# Minibinder variants against bacterial serine acetyltransferase

Target sequence: MGIRKIFTIIWQINTHIRISRFLYYKIPFIGKYISLFIDRFLLIIYGIELMSFSINVKKLSITHPSGVLLGGNGIYSSGRVVMMAGVKLGGRSPKDKEFLLKHKEKKVFEFGDNVVIGTNSVVLGPITICDNVIIGSMSLVNKSITEPGIYVGVPVKKVSDVANEDWVSHL

Starting binder sequence: ETEYEEFGDAALDLILDMIEAAVKKDVPRVRRAARRLMRLMRDHGVPPRFPRLVEALAQGAVRRIEASQ

This is the structural model for those sequences.
Amino acid sequence: MGIRKIFTIIWQINTHIRISRFLYYKIPFIGKYISLFIDRFLLIIYGIELMSFSINVKKLSITHPSGVLLGGNGIYSSGRVVMMAGVKLGGRSPKDKEFLLKHKEKKVFEFGDNVVIGTNSVVLGPITICDNVIIGSMSLVNKSITEPGIYVGVPVKKVSDVANEDWVSHL
Amino acid sequence: ETEYEEFGDAALDLILDMIEAAVKKDVPRVRRAARRLMRLMRDHGVPPRFPRLVEALAQGAVRRIEASQ
Repeated sequence: MGIRKIFTIIWQINTHIRISRFLYYKIPFIGKYISLFIDRFLLIIYGIELMSFSINVKKLSITHPSGVLLGGNGIYSSGRVVMMAGVKLGGRSPKDKEFLLKHKEKKVFEFGDNVVIGTNSVVLGPITICDNVIIGSMSLVNKSITEPGIYVGVPVKKVSDVANEDWVSHL
Repeated sequence: ETEYEEFGDAALDLILDMIEAAVKKDVPRVRRAARRLMRLMRDHGVPPRFPRLVEALAQGAVRRIEASQ
């Protein structure tokens, strides 16, 4: 069951994002509306809320998508980012939804390579997280992280200078 | 494991390339993407009805482009 070799959930979500981004940016006129419409099916099917046009991550791994909220603020990474179940990216002004849809070019969330965000953790943007960072479960990240390591708590504090590379490479 | 997903990724690349080419009315590119997709399918043992469907869709797209010009 967990070793599904045909099409993993990670592959399915990434493939959806690729198709939806293609519609948004490459199909004139109607493509944007179709993109936003089909992104809602991920909410129905997986319990994940995202806007594909705002996701620009080289290798995004969402192994347990239930309760994950990415929004439309913009996520950029040139590397690997792992998000566990219930991870929420938020912290925009209490302004309306239209602000979120237009904020993408700012890259509200900039993540380095090998960033892991543990189950039910919250990241409040705008924020930068450097390479080789693990955020523990049930943690709040409300300030940028500039040093590799393991961070836990509400708000997070560094508890180790070294993110275990074996742990990150298996994710 | 990754072999099946690699086929899926390669096929998707070519499908999206073919669609973008059709939107841009680039007939040589439509044909090129279609041929590469059919070859990929045949190389991976995909039943012949699927490369034939790709060919039919590409020819239909080309006819619509040429009729619009």

All structures and binding effects described here are computed, and none has been measured in an experiment.

## 1. Positions 1, 4, 13 and 20

The binder changes are E to A at position 1, Y to R at 4, D to A at 13 and E to A at 20. E1 has no steady contact, while on the first helix Y4 touches target I6, D13 forms a salt bridge with target R18, and E20 lies against target F22 and pairs with K26. The variant is far less likely to bind, by the model, and has no reliable pose. Removing two salt bridges and an aromatic contact together may explain this.

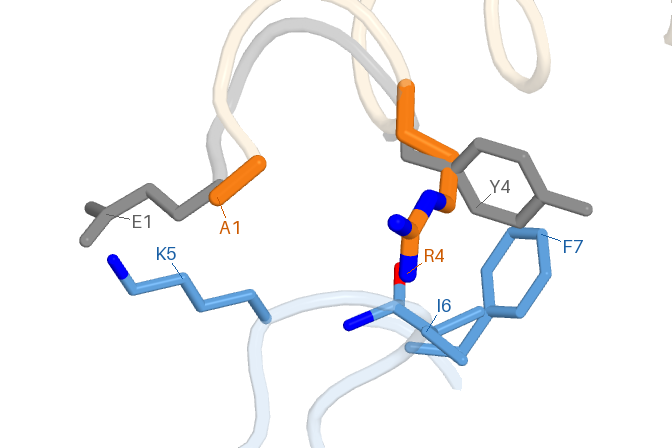
Y to R at 4 and E to A at 1 near target K5, I6 and F7, overlaid on the earlier pose, with old side chains gray, new ones orange and target residues blue. Here and below, any dashes link polar atoms that lie close in one sampled model; the description keeps to bonds found in a majority of the models.

## 2. Position 8

The change is G to F at position 8, where the binder's first helix only grazes target W11. Predicted binding is essentially unchanged, and the starting design remains the running best. The new ring rests on target F7, so an added contact need not bring a gain.

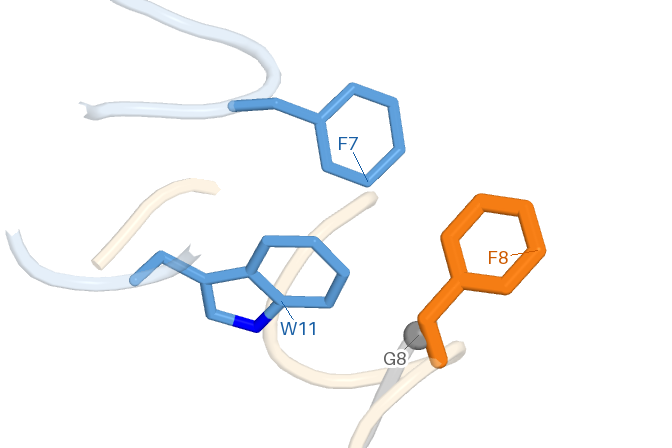
G to F at 8, with target F7 and W11.

## 3. Positions 9, 13, 16 and 19

This variant combines D to W at position 9, D to F at 13, L to M at 16 and I to M at 19. Binder D9 hydrogen-bonds to target W11, D13 pairs with target R18, and the other two touch target F22. The set is predicted to diminish binding sharply, leaving no dependable pose. Replacing both carboxylates with bulky rings is a plausible cause, although the methionines may contribute.

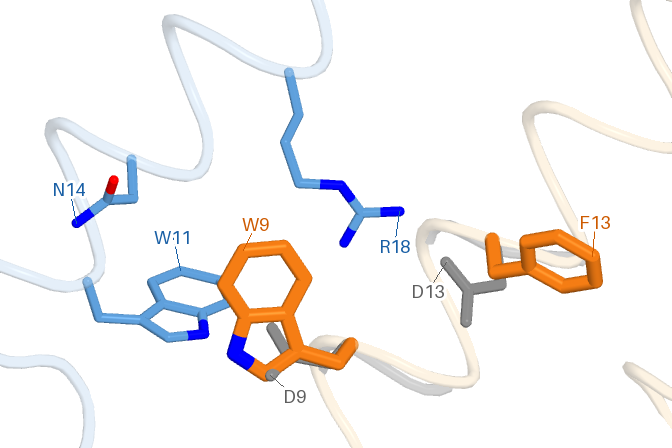
D to W at 9 and D to F at 13, overlaid on the earlier pose, with target W11, N14 and R18.

## 4. Position 5

The change is E to F at position 5. This first-helix glutamate touches target I6, F7 and W11 and hydrogen-bonds to both the backbone and side chain of T8. By the model, binding becomes much less likely, and the binder cannot be placed with confidence. Phenylalanine cannot supply those hydrogen bonds, which probably anchor this end of the helix.

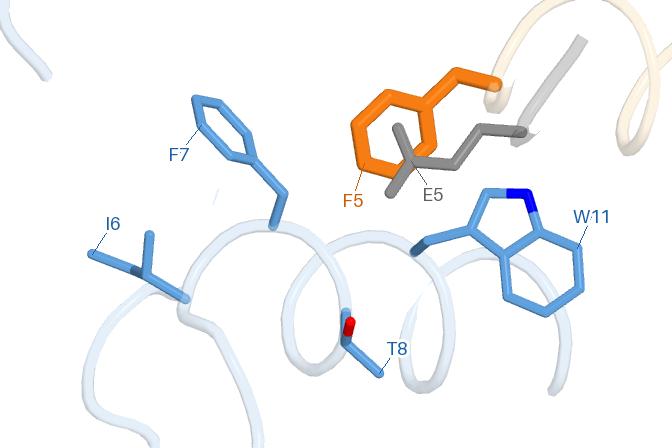
E to F at 5, with target I6, F7, T8 and W11.

## 5. Positions 1 and 20

E to F at position 1 accompanies E to D at 20. Binder E1 has no lasting partner, whereas E20 meets target F22 and K26. The pair is predicted to diminish binding, and the pose is uncertain. Aspartate keeps the charge but is one carbon shorter and may reach these partners poorly, though its effect is not isolated.

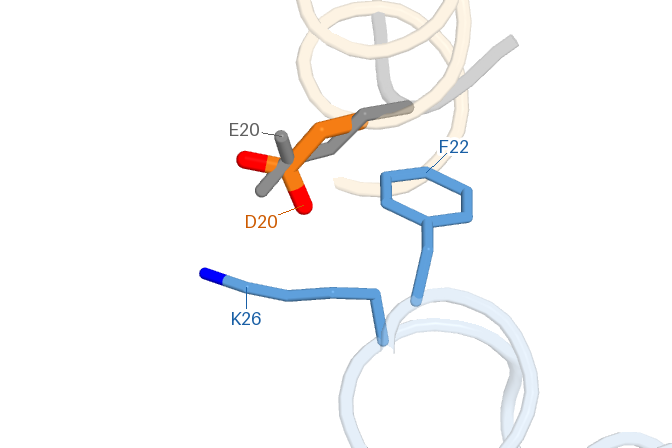
E to D at 20, with target F22 and K26.

## 6. Positions 1, 4, 5 and 12

The changes are E to K at position 1, Y to W at 4, E to D at 5 and L to S at 12. Binder E1 is free, Y4 touches target I6, E5 bonds to target T8, and L12 sits against target R18 and I19. The model finds this variant far less likely to bind and gives no trustworthy pose. A shorter acid at 5 and lost hydrophobic bulk at 12 are both possible causes.

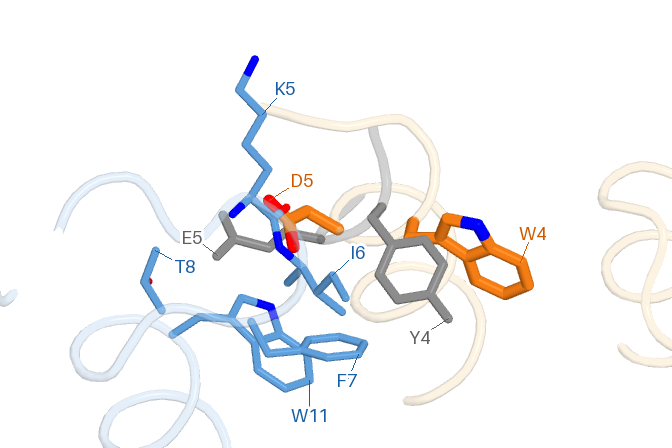
Y to W at 4 and E to D at 5, overlaid on the earlier pose, with target K5, I6, F7, T8 and W11.

## 7. Position 12

The change is L to D at position 12, midway along the binder's first helix and against target R18 and I19. It is predicted to diminish binding greatly, with no settled pose. Despite the nearby arginine, the site appears to need a nonpolar group, probably to cover the isoleucine and the arginine's hydrocarbon stem.

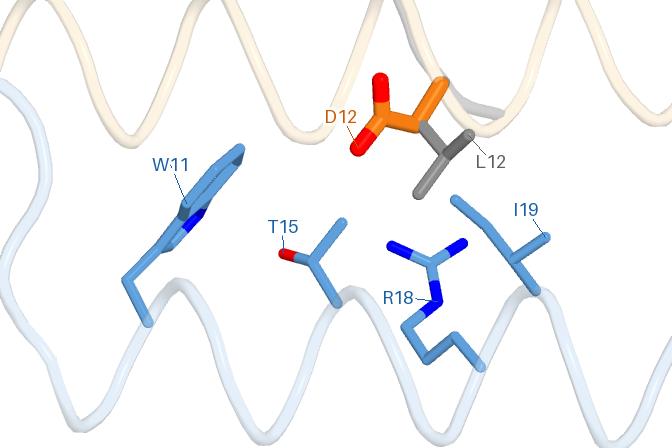
L to D at 12, overlaid on the earlier pose, with target W11, T15, R18 and I19.

## 8. Position 16

The change is L to F at position 16, one helical turn further on, where leucine touches only target F22. The variant is more likely to bind, by the model, and becomes the running best. F16 reaches target R18 and I19 as well as F22, suggesting that the broad ring fills space the leucine leaves open.

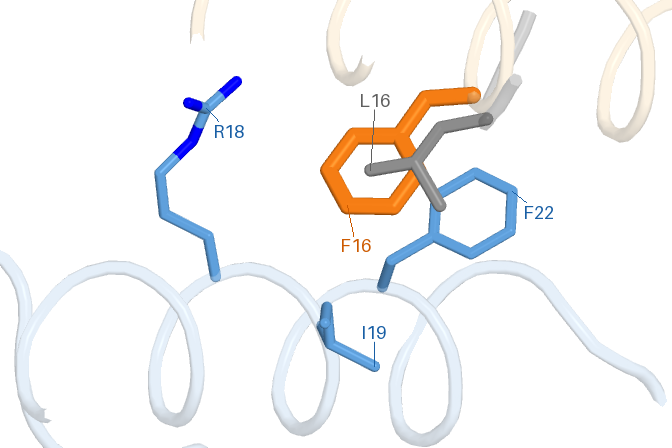
L to F at 16, with target R18, I19 and F22.

## 9. Positions 3 and 19

E to P at position 3 is paired with I to V at 19. Binder E3, at the start of the first helix, has no steady contact, and binder I19 touches target F22. Together they are predicted to boost binding, and both are carried forward. V19 keeps its contact, P3 makes none, and binder T2 gains a hydrogen bond to the backbone of target I6. Proline may steady the neighboring loop, but neither change is tested alone.

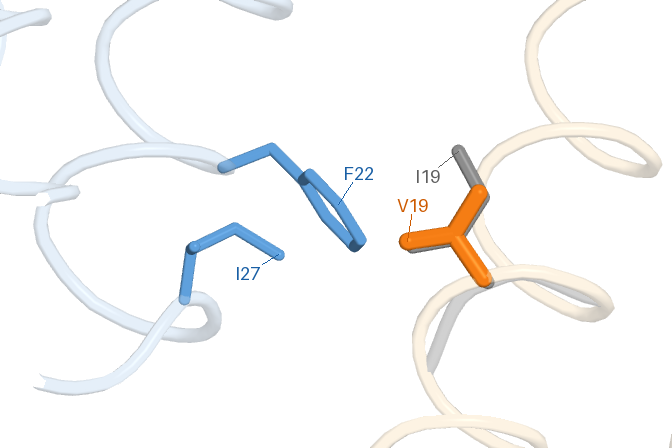
I to V at 19, with target F22 and I27.

## 10. Position 2

The change is T to M at position 2, the binder loop residue bonded to the backbone of target I6. Binding is less likely, by the model. M2 makes no steady contact, and binder Y4 also loses touch with target I6. A small polar residue may help hold this whole end in place.

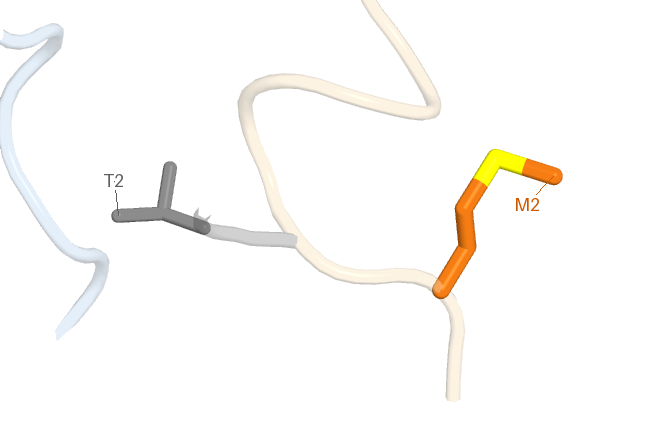
T to M at 2, with the old binder overlaid on the new pose.

## 11. Positions 19 and 20

The changes are V to A at position 19 and E to I at 20. Both original residues touch target F22, and E20 also pairs with target K26. A large drop in binding is predicted, and no reliable pose emerges. Thinner cover over F22 and the missing salt bridge could each contribute.

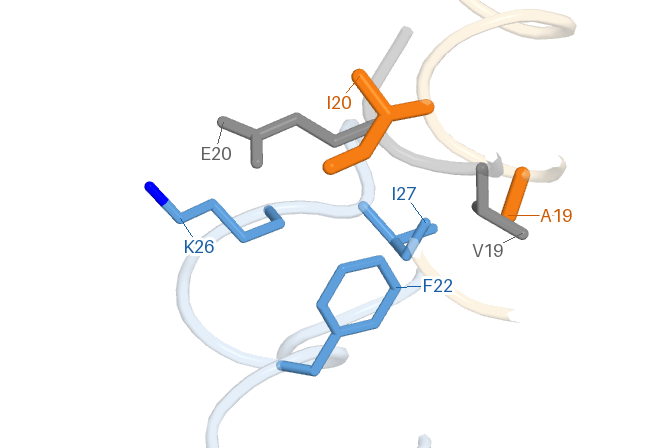
V to A at 19 and E to I at 20, with target F22, K26 and I27.

## 12. Position 44

The change is H to F at position 44, on the binder's second helix and without steady target contact. It is predicted to boost binding and joins the running best. F44 has no target partner either, so contacts do not explain the gain; an effect on the binder's own fold is possible.

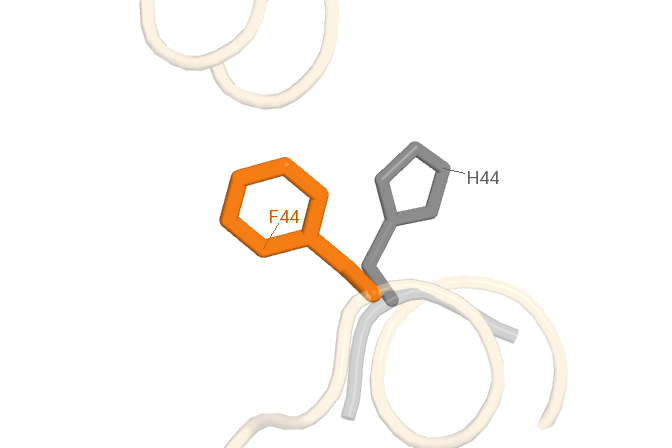
H to F at 44, with no target residue close enough to show.

## 13. Position 16

The change is F to S at position 16, where the ring spans target R18, I19 and F22. The variant is much less likely to bind, by the model, and lacks a dependable pose. Serine is probably too small and polar to cover this patch, consistent with the advantage of phenylalanine over leucine.

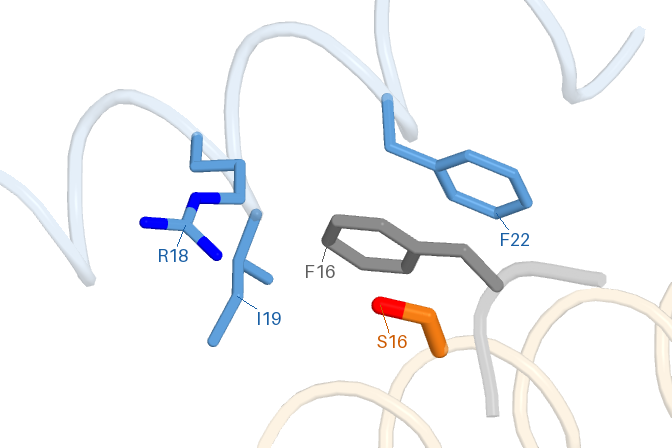
F to S at 16, with target R18, I19 and F22.

## 14. Positions 2, 27, 34 and 46

This variant carries T to N at position 2, V to A at 27, A to S at 34 and V to L at 46. T2 bonds to the backbone of target I6; the others, in the second helix and the following loop, have no steady contact. The combination is predicted to boost binding and becomes the running best. N2 bonds to the backbone of both target K5 and I6, while the other three remain off the interface. The extra bond may help, but the credit cannot be assigned.

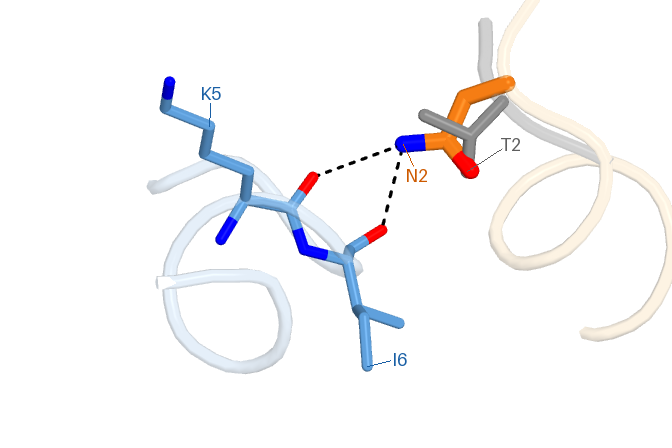
T to N at 2, with target K5 and I6.

## 15. Position 59

The change is Q to E at position 59, a third-helix residue with no lasting target partner. The model finds binding about as likely as before, and the change is not kept. E59 also makes no contact, so its charge probably matters little to the interface.

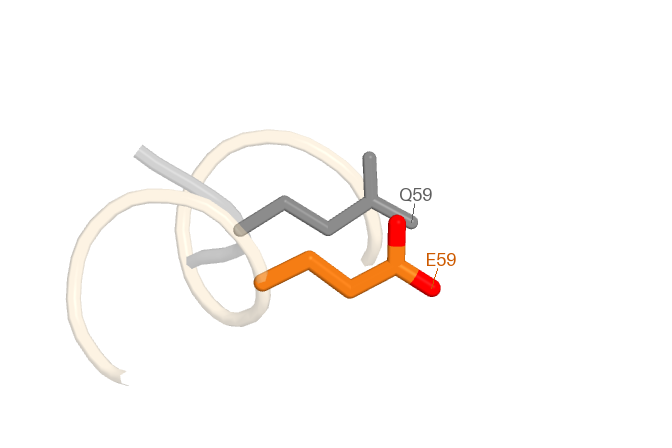
Q to E at 59, with no target residue close enough to show.

## 16. Position 20

The change is E to W at position 20, where glutamate lies against target F22 and forms a salt bridge with K26. This is predicted to diminish binding. W20 still touches both residues but cannot pair with the lysine's charge, suggesting that bulk does not replace the salt bridge.

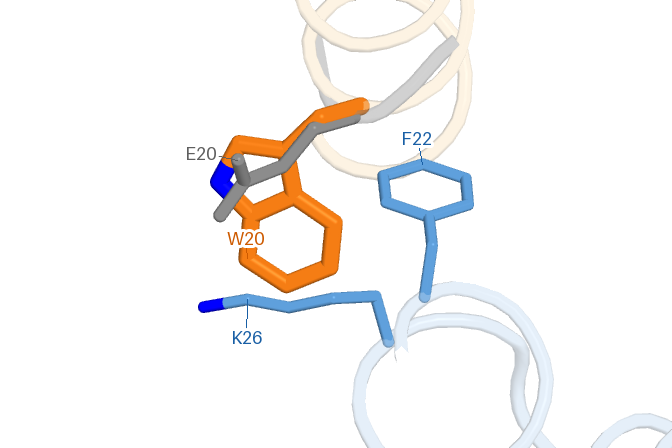
E to W at 20, with target F22 and K26.

## 17. Position 12

The change is L to N at position 12, against target R18 and I19. Binding becomes far less likely, by the model, and the pose is unresolved. Neutral asparagine fares much like aspartate, which points to lost hydrophobic packing more than to charge.

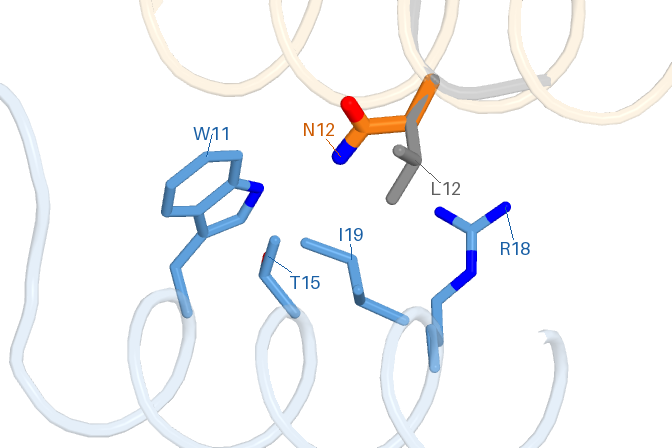
L to N at 12, overlaid on the earlier pose, with target W11, T15, R18 and I19.

## 18. Positions 1, 2, 21 and 38

The changes are E to S at position 1, N to S at 2, A to G at 21 and M to Q at 38. Only N2 has steady contacts, with the backbone of target K5 and I6. Predicted binding stays about level, and the running best stands. S2 keeps only the I6 bond and the others gain no contacts, so the K5 bond may be dispensable.

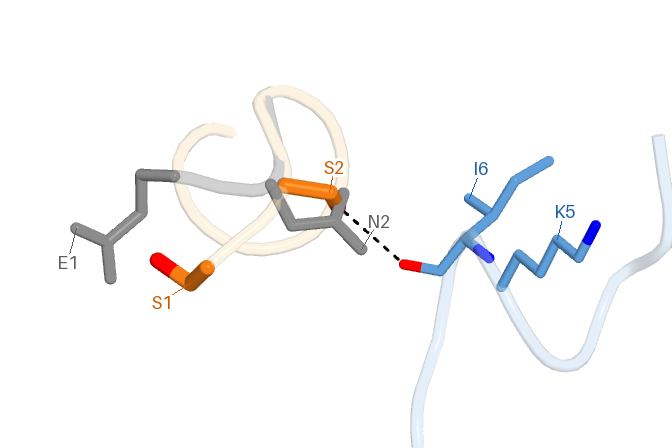
N to S at 2 and E to S at 1, with target K5 and I6.

## 19. Positions 6 and 36

E to R at position 6 comes with R to E at 36, on the binder's first and second helices. Neither original residue has a steady target contact. No appreciable change in binding is predicted, and neither change is retained. The new residues also lack target partners, which probably explains the tolerance for reversed charges.

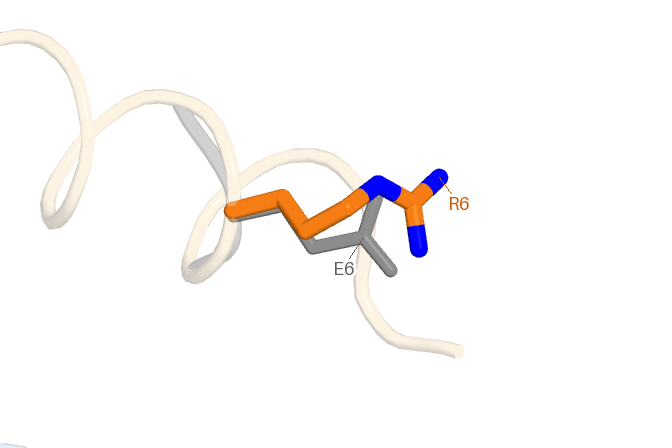
E to R at 6, with no target residue close enough to show.

## Final design and what the target favors

The best design overall is variant 14, which accumulates N2, P3, F16, V19, A27, S34, F44 and L46. By the model, it is far more likely to bind than the starting design, and its interface is predicted with confidence.

Final binder sequence: ENPYEEFGDAALDLIFDMVEAAVKKDAPRVRRASRRLMRLMRDFGLPPRFPRLVEALAQGAVRRIEASQ

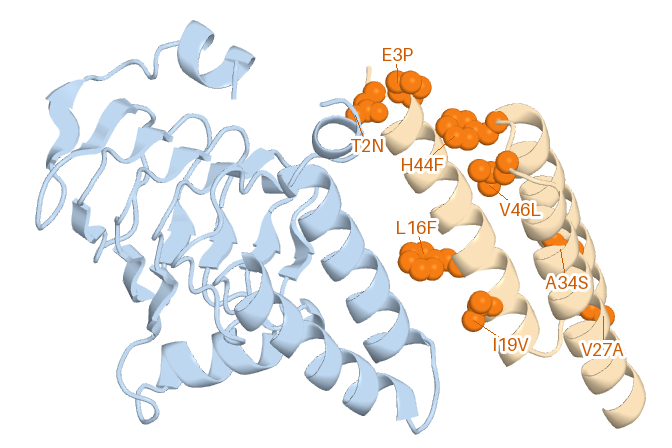
The final complex, with the target pale blue, the binder pale orange and side chains that differ from the start as orange spheres.

The predictions favor one binder helix with a hydrophobic center and acidic flanks. The center needs a nonpolar residue such as leucine at 12 and favors an aromatic ring at 16, together covering target R18, I19 and F22. Binder V19 and V23 extend this surface to target F22 and P28.

On the flanks, the predictions favor glutamate at 5, hydrogen-bonded to target T8, and at 20, paired with target K26. In the final model, binder D9 and D13 both form salt bridges with target R18, and D9 also bonds to W11, although neither is changed alone. Near the N-terminus, a small polar residue at 2 bonds to the target backbone, and Y4 rests on target I6 and F7.

The predictions argue against polar residues at 12, serine at 16, methionine at 2 and aromatic rings in place of the glutamates at 5 and 20. Shortening those glutamates is also suspect, though it is only tried alongside other changes.